The target is a plasmid stabilization protein from Enterobacterales, possibly a single domain of it. The binding site is a helical face with both acidic and nonpolar side chains, flanked by the N-terminal strand and a loop.

Target sequence: MAYTVIFSPAAERQITDLHDYIAVHGSQMIADRFISELLDYLDGFIIFPERGNRRDDIRPGLRITHFRHRTVIAFAVDDEQILIAGIYHGGQSYD

The binder is a 122-residue nanobody, numbered sequentially along its chain rather than by an antibody scheme.

Starting design: QVQLQESGGGLVQAGGSLRLSCAASGNTSGIRVTGWYRQAPGKEREFVAGILRLGGTLYADSVKGRFTISRDNAKNTVYLQMNSLKPEDTAVYYCAVAVQLGDTWGLYDDYWGQGTQVTVSS

Predicted structure:
């Protein structure tokens, strides 16, 4: 049974901001490719929603995983829905 | 509509290897993810391995380092190479795909194969 993947309003904004940042500092093509690869990674949540590290210490039900070294994805799984709560990009490594 | 045909299952001794195949036919253009699942008697179906449209791979912890998923796009076929098999890998193995509905991100249909039996004897 497949899950539905949805973005919070904050995560939608974070994706848009990340795309715009990469487009300005690189190119439209580089930005489009990065976002396409990120969305492809997020498609994987359909088949393996229980991945990542639980961070109930931050918020009940929260999970953290990362895409590449520098992008952290915060998400929660509820019934057959996966909510992408936030997408954080920077120089920090996920511990 | 997508049809999936698994093959490659069978009986193998512990420590042995098998290669499963999942051939897709029909309207395959919308496939975003292909996965392998398994179900042992008396247990719930569990995720084994998956491959994403752009080539990323995912593995359950129980099979990491032993199983490898791969894809041949020319044949619309996904493979699961299973090495170092253990009796606990005994299960019916199912291939499944997720197909994006229209242009809506995050909304999918899934299609499943009929399953292929893998039996690992000690």
């Amino acid at each position: 049974m497949a899950y539905t993947v949805i973005f919070s309003p904050a995560a939608e904004r974070q994706i848009t901001d990340l795309h715009d940042y990469i487009a300005v500092h690189g190119s439209q093509m580089i930005a489009d490719r990065f976002i396409s690869e990120l969305l492809d990674y997020l498609d994987g949540f359909i088949i393996f929603p229980e991945r990542g590290n639980r961070r109930d210490d931050i918020r009940p039900g929260l999970r953290i995983t990362h895409f590449r070294h520098r992008t952290v994805i915060a998400f929660a799984v509820d019934d057959e829905q996966i909510l992408i709560a936030g997408i954080y990009h920077g120089g920090q490594s996920y511990d | 509509q997508v049809q999936l045909q698994e093959s490659g299952g069978g009986l193998v001794q512990a420590g042995g290897s098998l290669r499963l195949s999942c051939a897709a036919s029909g309207n395959t253009s919308g496939i975003r993810v292909t996965g392998w699942y398994r179900q042992a008697p008396g247990k719930e179906r569990e995720f084994v391995a998956g491959i994403l449209r752009l080539g990323g791979t995912l593995y359950a912890d129980s099979v990491k380092g032993r199983f490898t998923i791969s894809r041949d796009n020319a044949k619309n076929t996904v493979y699961l190479q299973m090495n170092s098999l253990k009796p606990e890998d005994t299960a019916v193995y199912y291939c499944a795909v997720a197909v994006q509905l229209g242009d809506t991100w995050g909304l999918y249909d899934d299609y499943w194969g009929q399953g292929t039996q893998v039996t690992v004897s000690s």

All structures and changes in binding described here are computed, and none is measured. Edits always refer to the binder. Each variant is made from the current lead, initially the starting design, and compared with it.

## Positions 50 and 105

G50L/W105R replaces a CDR2 glycine that grazes target I47 and a CDR3 tryptophan lying against target F7, L39, L42 and D43. The pair is computed to be strongly unfavorable. No reliable pose emerges. Arginine probably suits the tryptophan's largely nonpolar patch poorly, although either edit could be responsible.

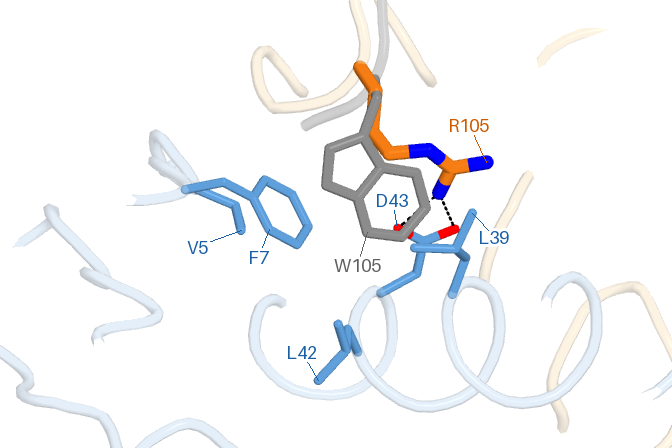
W105R near target F7, L39, L42 and D43, with the old side chain gray, the new one orange and target residues blue. Throughout, dashed lines are the polar contacts of just the one model drawn; the text follows the consensus of the predictions, so the two can differ.

## Positions 52 and 110

In L52I/D110N, the original leucine rests on target D40 and the CDR3 aspartate on target A2. Although conservative, this combination is computed to be highly unfavorable. The binder's placement becomes uncertain, and the original contacts do not explain why.

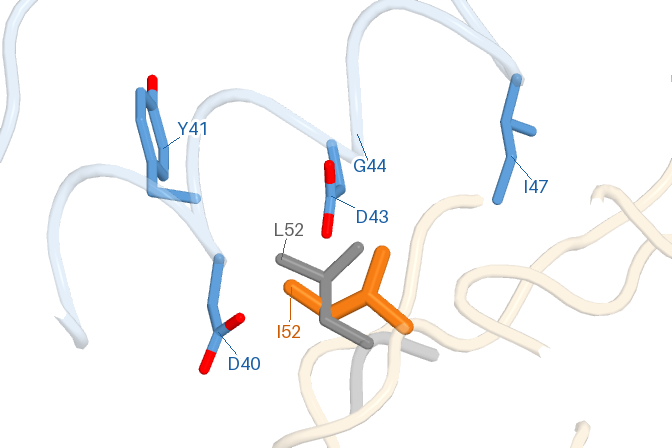
L52I beside target D40, Y41 and G44.

## Positions 33 and 55

V33K/G55A alters a CDR1 valine touching target D43 and I47, and a glycine at the edge of target D40. The change is computed to be very unfavorable, with no dependable pose. Lysine may fit poorly against I47, or the loop may need glycine's flexibility.

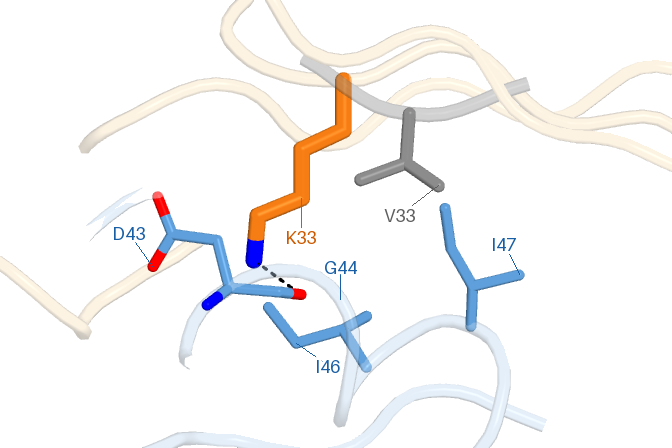
V33K beside target D43 and I47.

## Positions 52, 59 and 106

L52S/Y59T/G106V changes the leucine on target D40, a tyrosine brushing target F48, and a glycine whose backbone hydrogen-bonds to that of target V5. The computed effect is neutral. S52 hydrogen-bonds to D40, V106 meets target F7, and T59 makes no lasting contact. Lost hydrogen bonds, including those from binder Y37 to target I47 and binder Y108 to target D43, may offset these gains.

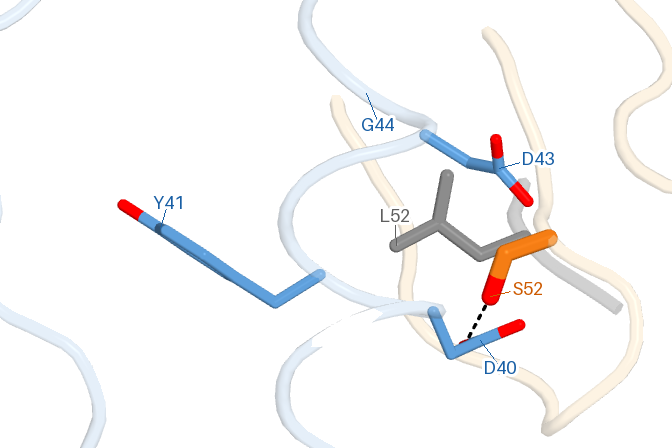
L52S beside target D40 and Y41.

## Positions 53 and 59

R53K/Y59I edits an arginine whose backbone hydrogen-bonds to target D40, along with the tyrosine near target F48. Predicted binding is essentially unchanged. K53 keeps the bond, as expected of a backbone interaction, while I59 has no persistent partner. Neither original side chain appears essential.

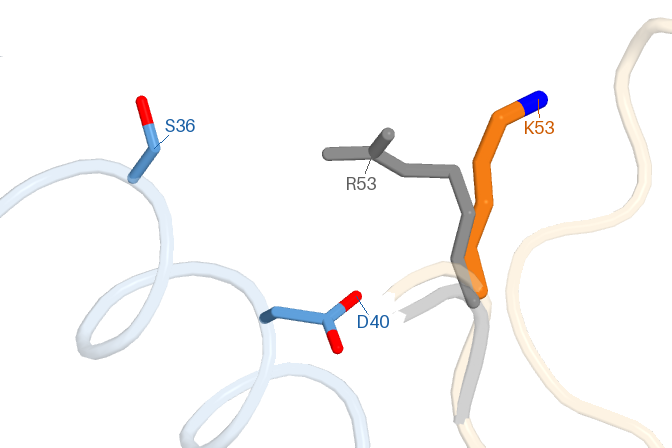
R53K near target S36 and D40.

## Positions 52 and 108

L52V/Y108A shortens the leucine on target D40 and a CDR3 tyrosine that hydrogen-bonds to target D43 and leans on I46. This variant is computed to be unfavorable, and its pose is unresolved. Alanine offers neither ring nor hydroxyl, a plausible cost, though the valine may contribute.

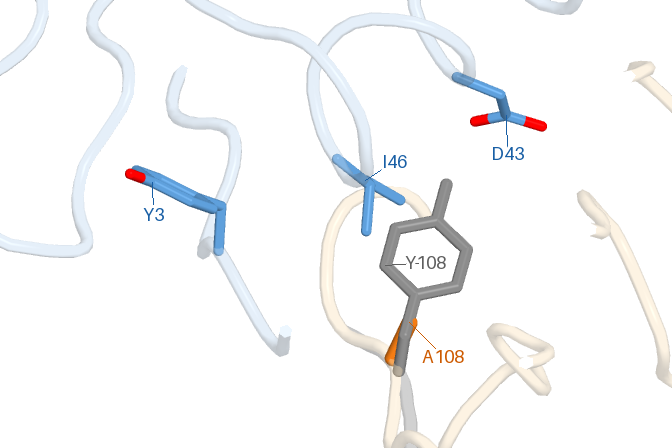
Y108A near target Y3, D43 and I46.

## Positions 52, 55 and 108

L52Y/G55P/Y108N replaces the leucine and glycine beside target D40 and the tyrosine bridging target D43 and I46. Together the edits are computed to be strongly unfavorable. No trustworthy complex is obtained. Proline may distort CDR2 and asparagine cannot match the ring's reach, but the effects are inseparable.

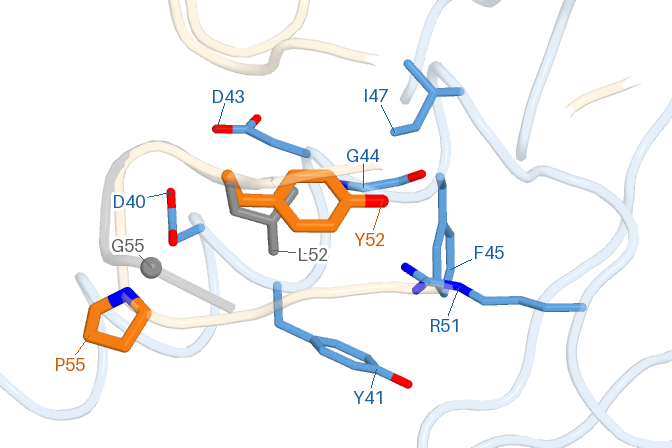
L52Y and G55P, laid onto the earlier design's pose, near target D40, Y41 and G44.

## Positions 34 and 54

T34A/L54Y changes a threonine skimming target I47 and a leucine that contacts target E37 and D40, bonding to D40 through its backbone. The result is computed to be markedly unfavorable, leaving the binding mode undefined. A rigid ring may fit badly here, or the threonine may support the nanobody's fold.

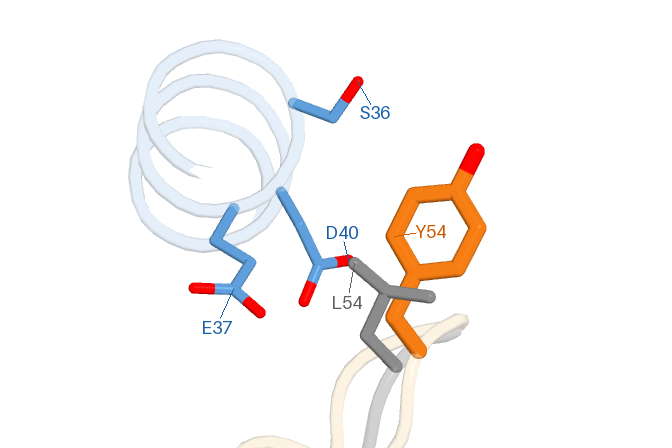
L54Y beside target S36, E37 and D40.

## Positions 54 and 110

L54D/D110G replaces the leucine over target E37 and D40 and the aspartate against target A2. The computed outcome is about even. D54 brings like charge close to D40, the pose shifts, and binder G106 loses its bond to target V5. New salt bridges from binder R32 and R53 to D40 may compensate, as may removing the charge at 110.

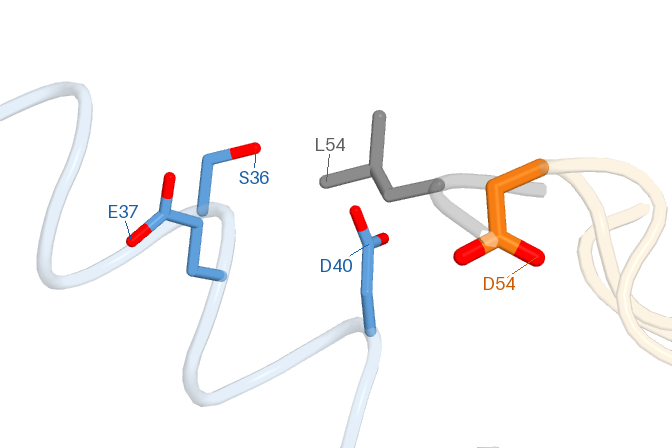
L54D beside target E37 and D40.

## Positions 58 and 108

L58F/Y108A enlarges a leucine touching target G44, I47 and R51 and truncates the tyrosine on target D43 and I46. This pairing is computed to be very unfavorable. The model again finds no convincing pose without Y108, which implicates that residue, although F58 could also crowd the interface.

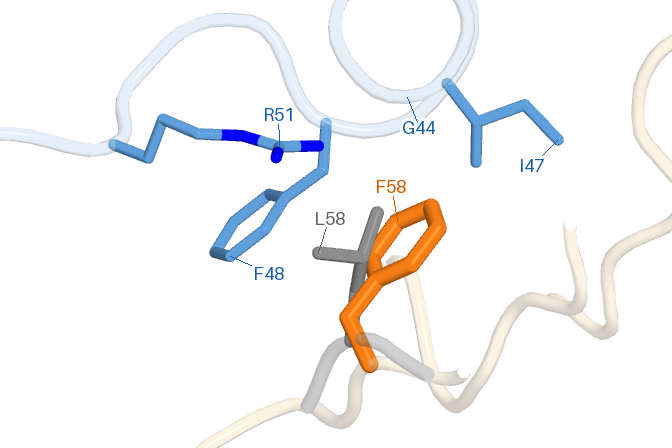
L58F near target G44, I47, F48 and R51.

## Positions 33 and 106

V33D/G106F alters the valine against target D43 and I47 and the glycine paired with target V5. It is computed to be highly unfavorable and yields no credible complex. Aspartate may be repelled by D43, and phenylalanine may be too large where valine was accommodated.

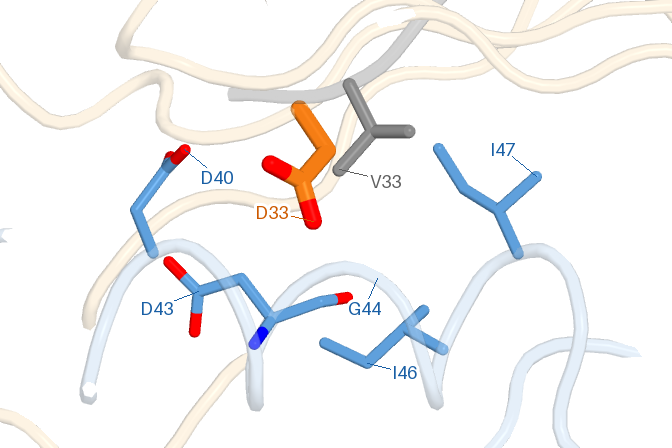
V33D near target D40, D43 and I47.

## Positions 50 and 54

G50Y/L54R replaces the glycine grazing target I47 and the leucine on target E37 and D40. The variant is computed to be strongly favorable and becomes the current lead. Y50 spreads across target G44, I47, F48 and R51, hydrogen-bonding to R51, while binder L58 moves from G44 and I47 to F48. R54 forms a salt bridge with E37, and binder R32 gains one with D40. The ring probably fills underused space, supplying a polar tip that the earlier leucine at 50 lacked.

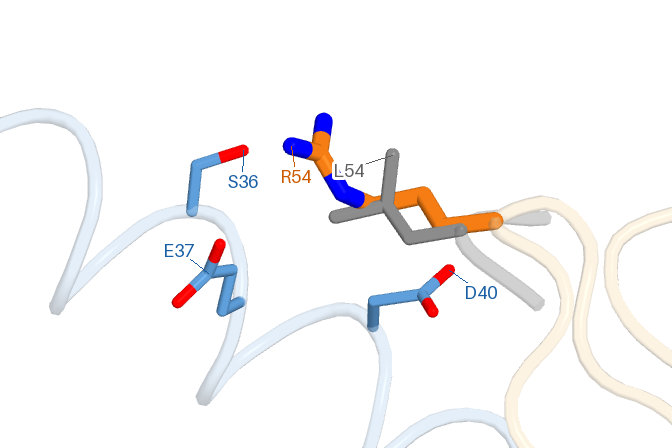
L54R beside target S36, E37 and D40.

## Positions 106 and 108

G106H/Y108R edits residues whose backbones pair with target V5 and Y3, respectively. The tyrosine also contacts target Y3, V5 and I46 and hydrogen-bonds to D43. The substitution is computed to be severely unfavorable, and no pose is well supported. Disrupted pairing along the target's strand is a plausible cause.

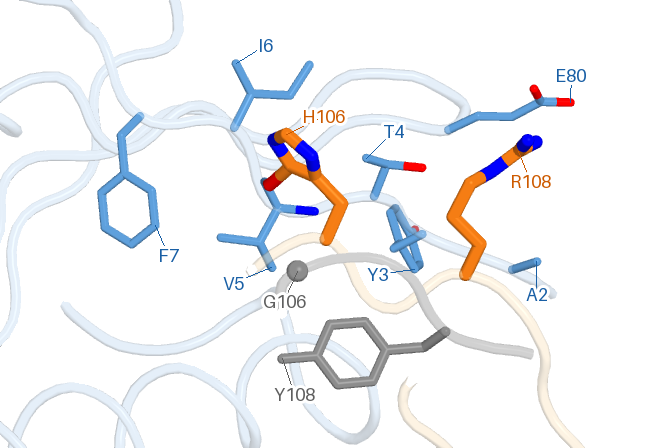
Y108R and G106H along target Y3, T4, V5 and F7.

## Positions 54 and 110

R54L/D110N removes the arginine bridging to target E37 and changes the aspartate that now touches and hydrogen-bonds to target Y3. This is computed to be favorable, and both edits are carried forward. L54 regains its original contacts, and N110 stays against Y3. The salt bridge thus seems dispensable, pointing to Y50 as the likelier source of the previous gain. Because D110N appears tolerable here, L52I becomes the main suspect in their earlier pairing.

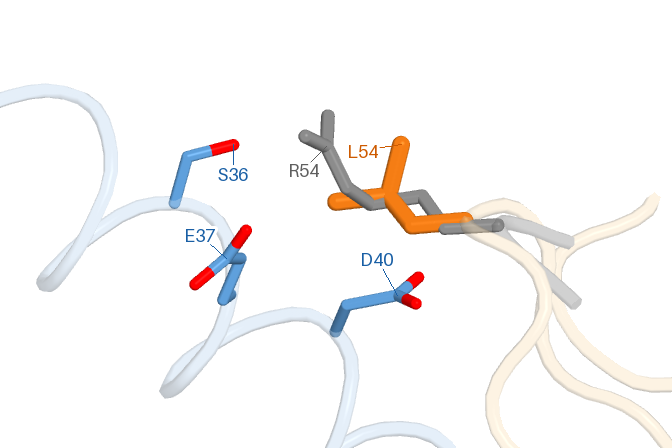
R54L beside target S36, E37 and D40.

## Positions 54, 109 and 110

L54R/D109G/N110L changes the leucine on target E37 and D40, an aspartate just reaching target M1, and the asparagine on target Y3. The combination is computed to be favorable and becomes the current lead. R54 lies along target S36, E37 and D40, keeping the backbone bond without a salt bridge. G109 stays marginal, and L110 rests against Y3. Shedding negative charge near an acidic face and placing leucine against a ring may both help, but no edit is isolated.

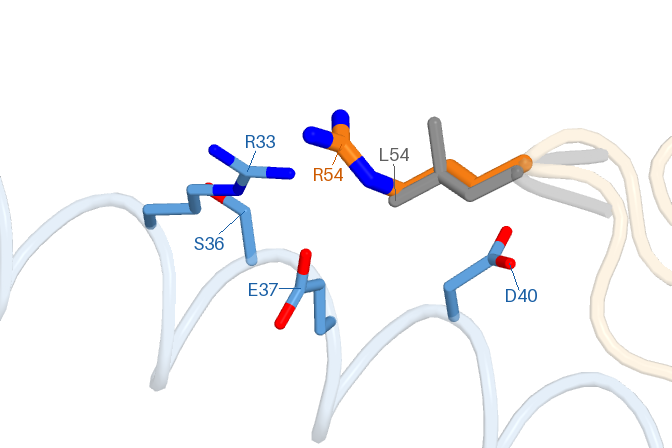
L54R near target R33, S36, E37 and D40.

## Positions 32 and 105

R32Y/W105K replaces an arginine salt-bridged to target D40 and D43, and the tryptophan that covers target V5, F7, L39 and L42 and hydrogen-bonds to D43. The pair is computed to be strongly unfavorable. Y32 only brushes D43, while K105 forms a salt bridge with it but abandons the nonpolar patch. As with arginine at 105, charge seems a poor substitute for aromatic surface, though losing R32 probably matters too.

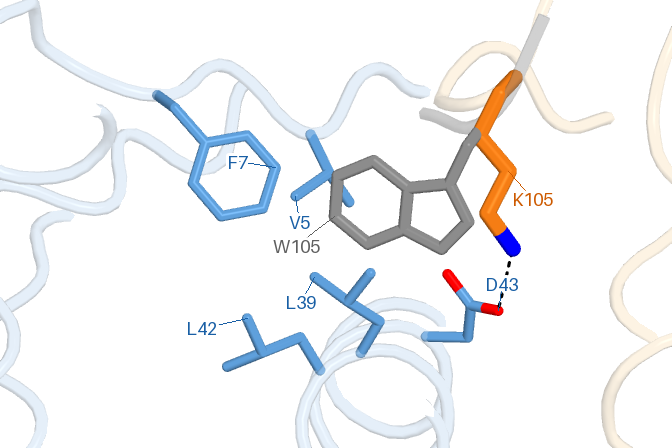
W105K near target V5, F7, L39, L42 and D43.

## Positions 107 and 110

L107Y/L110Y enlarges a leucine loosely adjoining target A2, Y3 and T4 and another resting on Y3. The outcome is computed to be unfavorable. Y107 contacts A2 and T4, and Y110 extends to target I46 and I47, but binder A98 loses I47. The rings may displace existing packing rather than improve it.

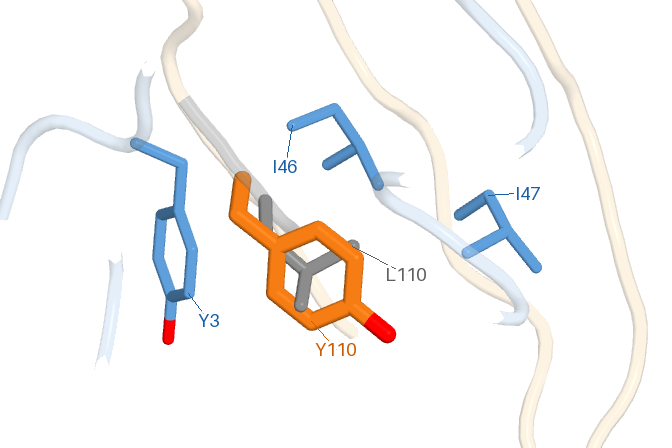
L110Y near target Y3, I46 and I47.

## Positions 32, 52 and 107

R32K/L52Y/L107Q changes the arginine bridging target D40 and D43, the leucine against target D40 and Y41, and the leucine near the N-terminal strand. The set is computed to be very unfavorable. K32 retains D43 but loses D40, and Q107 remains peripheral. Y52 reaches target G44 and hydrogen-bonds to the Y41 backbone, while binder R54 trades its backbone bond to D40 for a salt bridge and leaves target E37. Lysine's narrower bonding capacity and this CDR2 rearrangement may share the cost.

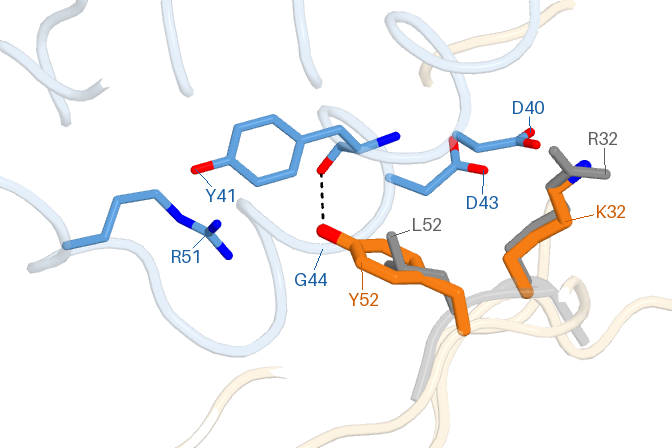
L52Y and R32K near target D40, Y41, D43 and G44.

## What the predictions favor

The best design carries G50Y/L54R/D109G/D110L relative to the start. Its predicted binding is far better, and its interface is modelled with confidence.

Final design: QVQLQESGGGLVQAGGSLRLSCAASGNTSGIRVTGWYRQAPGKEREFVAYILRRGGTLYADSVKGRFTISRDNAKNTVYLQMNSLKPEDTAVYYCAVAVQLGDTWGLYGLYWGQGTQVTVSS

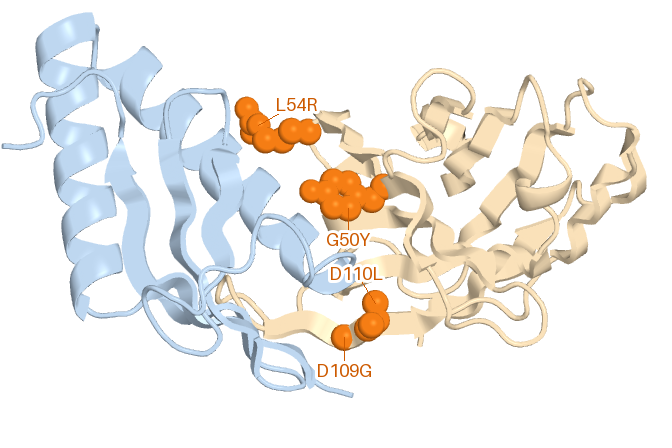
The whole final complex, with the target pale blue, the binder pale orange and side chains that differ from the start as orange spheres.

The predictions favor aromatic binder residues at three places: Y50 over target G44, I47, F48 and R51, W105 on target V5, F7, L39 and L42, and Y108 between target Y3, D43 and I46. Each combines broad contact with a hydrogen bond. Binder R32 complements target D40 and D43, while V33, Y37 and F47 surround target I47. Backbone bonds from G106 and Y108 hold CDR3 along the target's strand.

Binder position 54 accepts leucine or arginine, leucine remains the safest choice at 52, and the leading design is uncharged at 109 and 110. The predictions argue against charge at 33 or 105, replacing R32 or Y108, and adding rings at 52, 54, 58 or 106, or at 107 and 110 together. Since every variant combines edits, these preferences for individual positions remain inferences.